Q: What are the target and the starting binder?

A: The target is a MIP18 family-like domain-containing protein from Chromatiaceae: MSESTLNQDEIIVALHEVIDPEAGVSIVDLGLIYHIQMYERRIDIRMTMTTPACPLHESIRAEIKAAIGRCLPEISEVSVELVWDPPWHPDRMSERAKRQLGWFGR

The starting design is a 75-residue helical minibinder: HPSYLLLMLKIYRLVLRFVKEGRTYEEFEEEYLRLVEREGGGDERMKEYYREYFERYREYMRRYFERELERRRRQ

Q: Where do they meet?

A: Mostly on target loops, around Glu22, Thr50 to Pro52, Trp84 to His89 and Gly102 to Arg106, with Pro90 and Leu101 in helices. The binder covers this ring-rich surface with its first and third helices. All structures and outcomes here are computed, not measured.

Q: The first step changes the binder's Ser3→Val and Tyr12→Asp. Is that neutral for predicted binding?

A: No, it's detrimental. Ser3, in the opening loop, only grazes target Glu22. Tyr12, on the first helix, hydrogen-bonds to the target's Trp88 backbone and lies against His89, Pro90 and Trp103. The variant has no reliable placement on the target. A short, charged aspartate probably cannot replace that ring, though the valine may contribute.

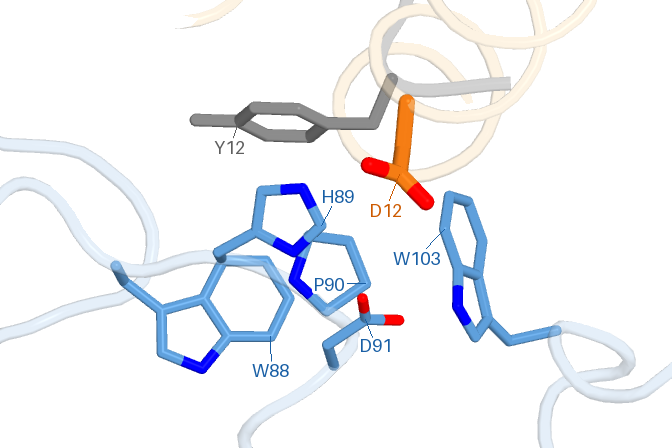
Tyr12→Asp laid onto the parent's pose, with the old side chain gray, the new one orange and target Trp88, His89, Pro90, Asp91 and Trp103 blue. Here and below, any dashes link polar atoms that lie close in one sampled model; the text follows the consensus of the predictions, so the two can differ.

Q: Assuming a variant with Leu6→Met and Tyr64→Glu were built, would it beat the parent, the best design so far?

A: Most likely, yes, by prediction, and both changes carry forward. Position 6 makes no lasting target contact either way. On the third helix, Glu64 still rests against target His89, but without tyrosine's hydrogen bond. Binder Met8 gains contact with target Trp88, while Leu9 leaves target Trp103 and Tyr57 leaves target Pro52. These mixed shifts don't clearly explain the gain.

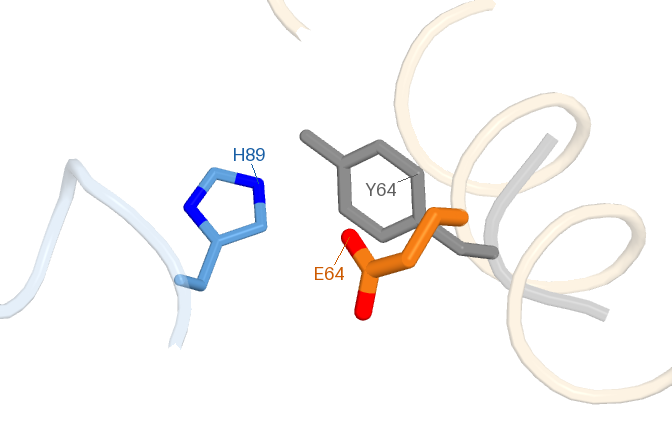
Tyr64→Glu beside target His89.

Q: Suppose someone swapped in Met8→Lys and Lys20→Arg. Would that be an upgrade?

A: Yes, a predicted upgrade, and this becomes the parent. Lys8, on the first helix, keeps methionine's contact with target Trp88 and adds a hydrogen bond to the Thr50 backbone. Lysine plausibly suits the spot by pairing a greasy stem with a polar tip. Binder Tyr4 and Tyr49 lose touch with target Ala53. Position 20 has no steady contact before or after, but its share cannot be separated.

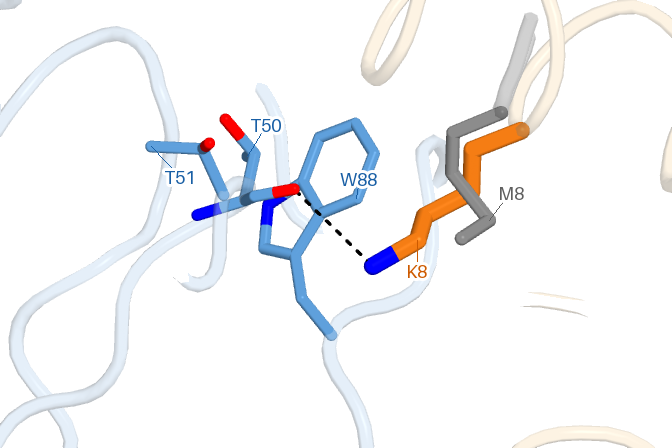
Met8→Lys near target Thr50, Thr51 and Trp88.

Q: Are Tyr49→Ile and Arg71→Glu neutral together?

A: No, they're predicted to be detrimental. Both sit on the third helix. Position 49 trades target Pro52 for Ala53, while binder Tyr53 picks up Pro52 and Tyr4 picks up target Thr51. Arg71 lies against target Arg106 despite their like charges, whereas Glu71 hardly reaches it. Lost packing may outweigh the relief of repulsion.

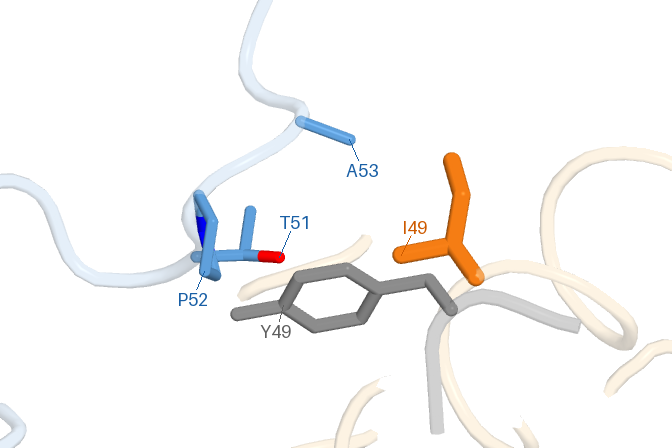
Tyr49→Ile near target Thr51, Pro52 and Ala53.

Q: Would a Leu16→Asp variant outdo the parent?

A: Probably not; it is predicted to fall far short. Leu16, on the first helix, nestles against target Trp103 and Gly105, and with aspartate the complex becomes uncertain. This lone change suggests that the patch wants a nonpolar partner, since covering it with a carboxylate would mean stripping water from a charge.

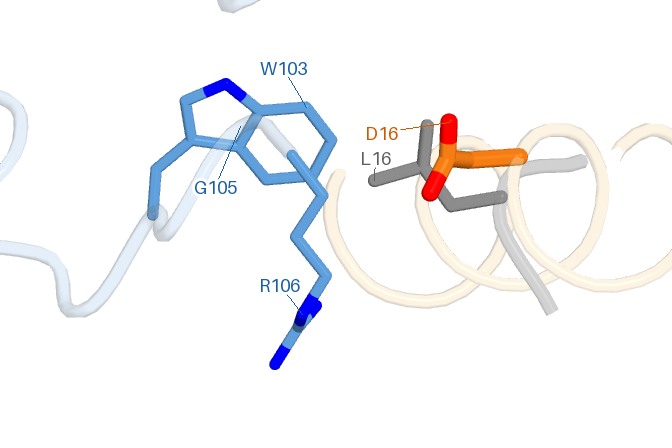
Leu16→Asp near target Trp103, Gly105 and Arg106.

Q: Suppose His1→Glu and Pro2→Tyr went in. Is that an upgrade?

A: No, a large predicted downgrade, with no dependable binding arrangement. In the parent's opening loop, His1 has no regular partner and Pro2 just brushes target Glu22. Such sparse contacts don't explain the loss, though a new acid near Glu22 or a looser loop might.

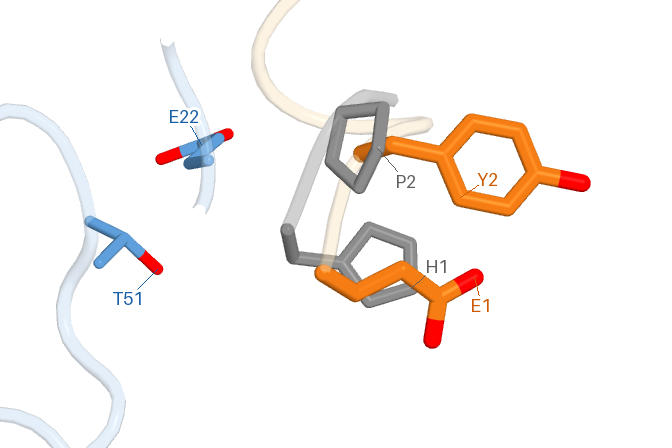
His1→Glu and Pro2→Tyr laid onto the parent's pose, near target Glu22 and Thr51.

Q: Is Arg13→Glu neutral as far as binding goes?

A: No, it is predicted to be strongly detrimental. From the first helix, Arg13 lies along target Trp103 and hydrogen-bonds to the Gly102 backbone. Glutamate keeps the Trp103 contact but loses the bond, presumably because it cannot donate to a backbone carbonyl. New contacts from binder Tyr4 to target Thr51 and Ala53, and from Leu9 to Trp103, don't compensate.

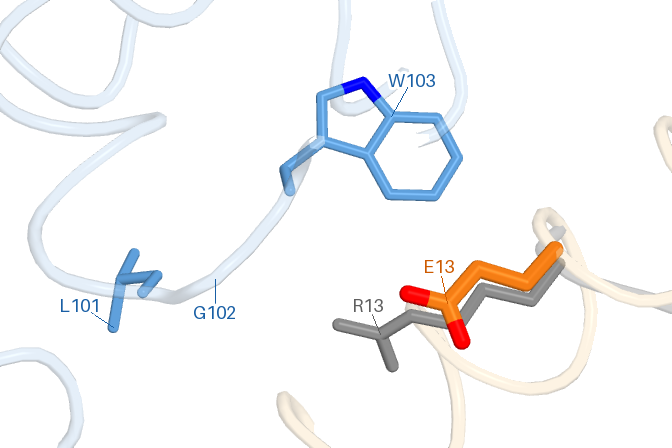
Arg13→Glu near target Leu101, Gly102 and Trp103.

Q: If built, would Leu5→Arg with Leu9→Val beat the parent?

A: Probably not; predicted binding is far worse, and the docking is unresolved. On the first helix, Leu5 sits among target Glu22, Ala23, Thr50, Trp88 and Leu101, with a backbone hydrogen bond to Glu22. Leu9 covers target Trp88 and Pro90. Arginine would push a long, charged chain into a largely nonpolar pocket, and valine has less reach, so either could be responsible.

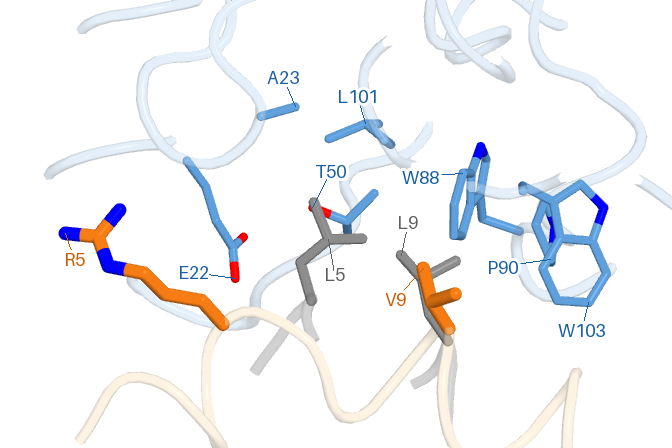
Leu5→Arg and Leu9→Val laid onto the parent's pose, near target Glu22, Ala23, Thr50, Trp88, Pro90, Leu101 and Trp103.

Q: Would swapping in Lys8→Asn and Tyr12→Lys be an upgrade?

A: No, a steep predicted downgrade that leaves the binder's position in doubt. Asparagine may be too short to both cover target Trp88 and reach the Thr50 backbone as Lys8 does. Lysine, meanwhile, lacks the flat face that Tyr12 offers target His89, Pro90 and Trp103.

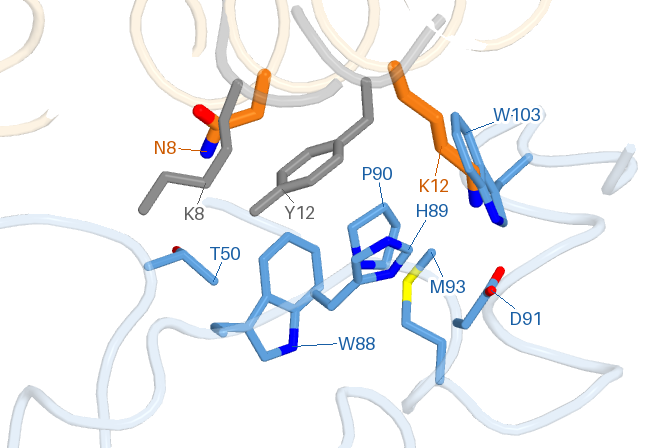
Lys8→Asn and Tyr12→Lys laid onto the parent's pose, near target Thr50, Trp88, His89, Pro90 and Trp103.

Q: Is Glu64→Met a neutral change?

A: No, it's very detrimental in the prediction. In the current parent, Glu64 both touches and hydrogen-bonds to target His89; with methionine, no trustworthy complex emerges. The original tyrosine also bonds to His89, so this position appears to need a polar group.

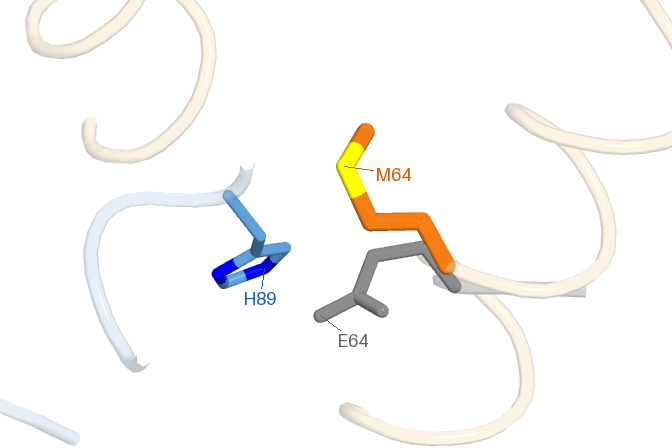
Glu64→Met laid onto the parent's pose, beside target His89.

Q: Assuming Leu5→Asn and Leu16→Gln were built together, would they come out ahead?

A: Probably not; they are expected to trail badly, with no clear fit to the target. Leu5 fills the pocket by target Ala23, Trp88 and Leu101, and Leu16 covers Trp103 and Gly105. Even uncharged polar groups may be poor substitutes at these spots, although the pair cannot show which matters more.

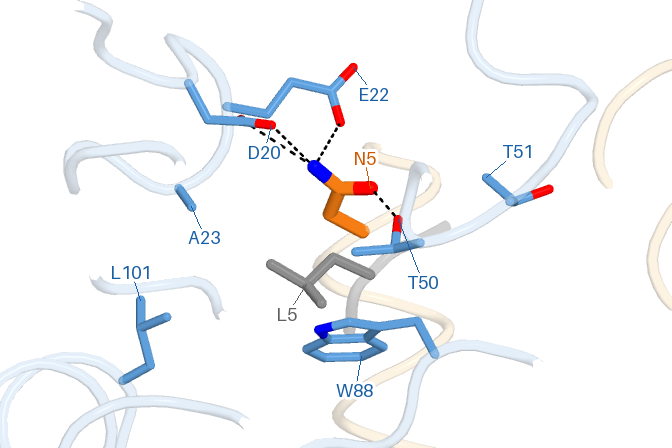
Leu5→Asn near target Glu22, Ala23, Thr50, Trp88 and Leu101.

Q: Suppose someone tried Tyr57→Phe and Glu68→Pro. Would binding improve?

A: No, it's a large predicted downgrade, and the binder finds no settled position. On the parent's third helix, Tyr57 rests on target Pro87 and hydrogen-bonds to the Trp84 backbone, while Glu68 forms a salt bridge with target Arg106. Phenylalanine lacks the bonding hydroxyl, and proline removes the charge and may kink the helix.

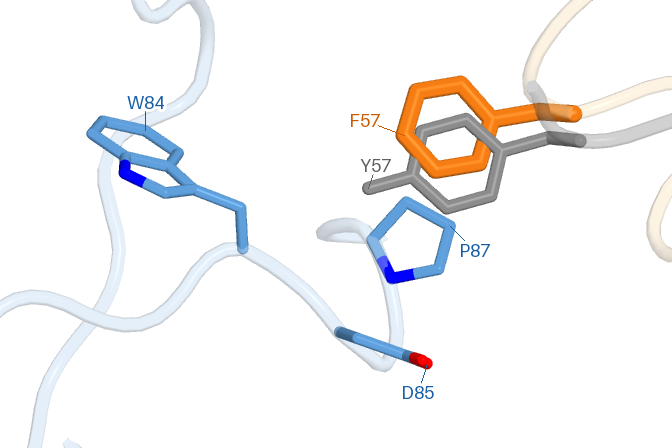
Tyr57→Phe near target Trp84, Asp85 and Pro87.

Q: Is the pair Arg13→Gln and Glu68→Tyr neutral?

A: No, it's markedly detrimental to predicted binding. Gln13 only skims target Gly102, Trp103 and Phe104, without arginine's backbone bond. Tyr68 gives up the salt bridge to target Arg106 for a hydrogen bond to Asp91, and binder Arg71 also leaves Arg106. The grip on this target loop seems to loosen from both sides.

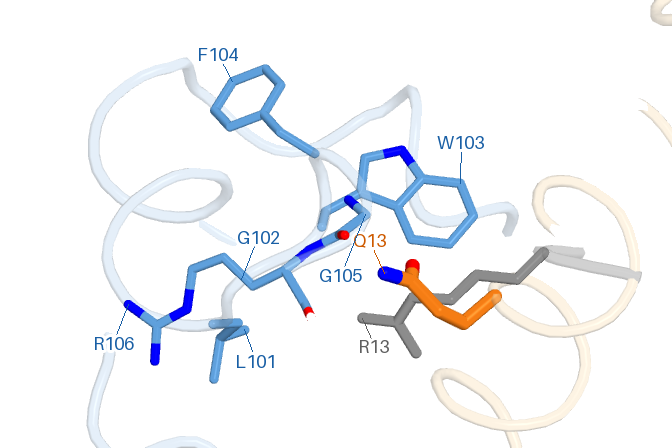
Arg13→Gln beside the target stretch from Leu101 to Arg106.

Q: Would a Leu33→Phe variant beat the parent?

A: Most likely, yes, by a wide predicted margin, and it becomes the parent. Position 33, on the second helix, has no sustained target contact with either residue. Binder Tyr4 gains contact with target Thr51, and Lys8 loses its bond to the Thr50 backbone. That doesn't account for the gain; the larger ring may steady the binder's own helices.

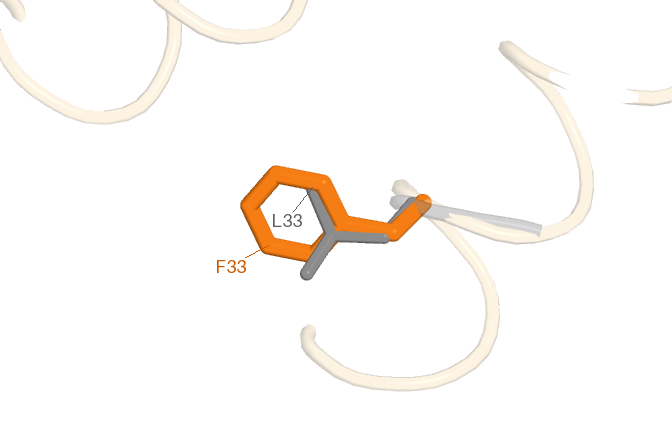
Leu33→Phe, with no target residue close enough to be drawn.

Q: Suppose Tyr4→Gln and Tyr12→Phe were swapped in. An upgrade?

A: No, a sharp predicted downgrade, with no convincing docking. Tyr4, early in the first helix, leans on target Thr51 and Pro52 and makes a backbone hydrogen bond to Glu22; glutamine would remove its ring. Phe12 would keep a ring for target His89, Pro90 and Trp103 but lack the hydroxyl. Either loss could matter.

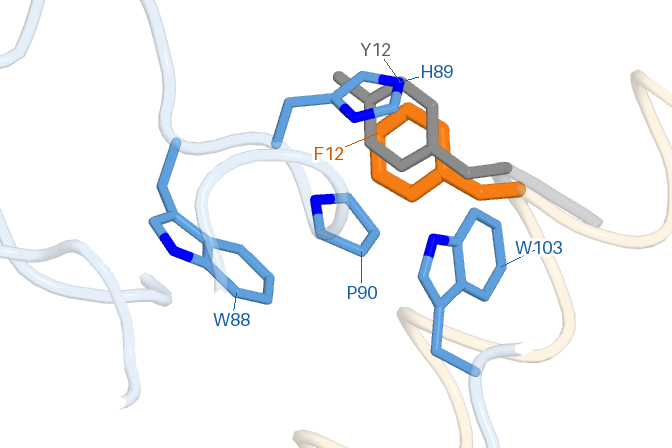
Tyr12→Phe near target Trp88, His89, Pro90 and Trp103.

Q: Are Leu7→Met and Arg13→Ala neutral for binding?

A: No, they're predicted to be highly detrimental. Position 7, on the first helix, has no steady target partner either way. Ala13 still touches target Trp103 but loses the Gly102 bond, and binder Leu16's new contact with target Arg106 doesn't make up for it. Every replacement tried for Arg13 loses that bond, which suggests it matters.

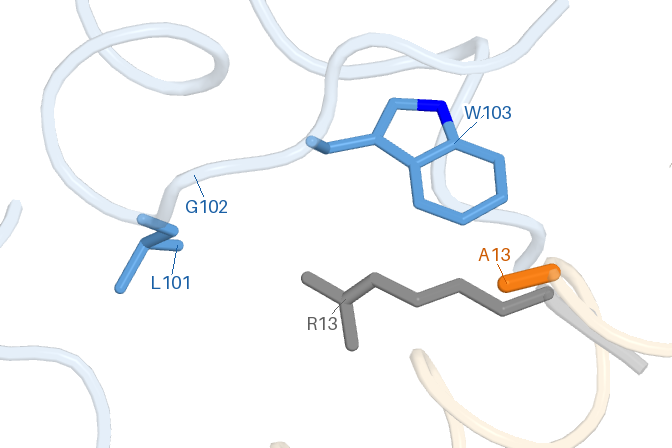
Arg13→Ala near target Leu101, Gly102 and Trp103.

Q: Which design is best overall?

A: The one carrying Leu6→Met, Met8→Lys, Lys20→Arg, Leu33→Phe and Tyr64→Glu. Its modelled interface is confident, and it is predicted to bind far better than the start.

Its sequence is: HPSYLMLKLKIYRLVLRFVREGRTYEEFEEEYFRLVEREGGGDERMKEYYREYFERYREYMRREFERELERRRRQ

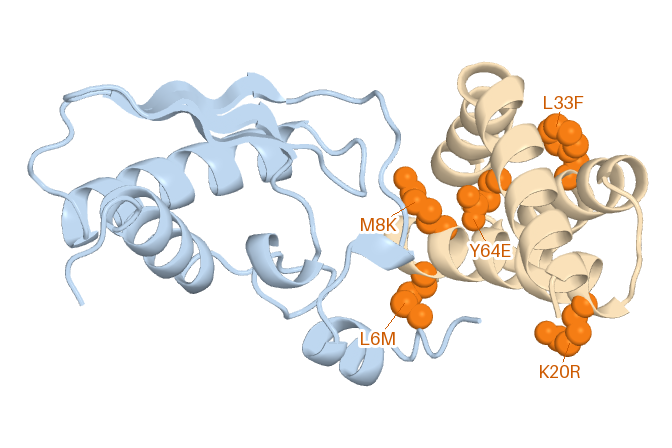
The final complex, with the target pale blue, the binder pale orange and side chains that differ from the start as orange spheres.

Q: What does this target want from a binder?

A: The predictions favor a first helix that covers the target's nonpolar patches: Leu5 in the pocket by Ala23, Trp88 and Leu101, Leu9 on Trp88 and Pro90, and Leu16 on Trp103. The binder's Tyr4 and Tyr12 supply rings, and Lys8 lays its long chain on target Trp88. Arg13 provides a long hydrogen-bond donor for the target's Gly102 backbone.

On the third helix, they favor tyrosines at 49, 57 and 60 against target Pro52 and Pro87, a hydrogen-bonding group such as Glu64 for target His89, and an acid at 68 for target Arg106. Away from the interface, they favor phenylalanine over leucine at 33.

The clearest things to avoid, judging by single changes, are an acid at binder position 13 or 16 and methionine at 64. Paired changes also argue, less directly, against polar residues at 5, replacing Tyr12, altering the opening loop and putting proline in the third helix.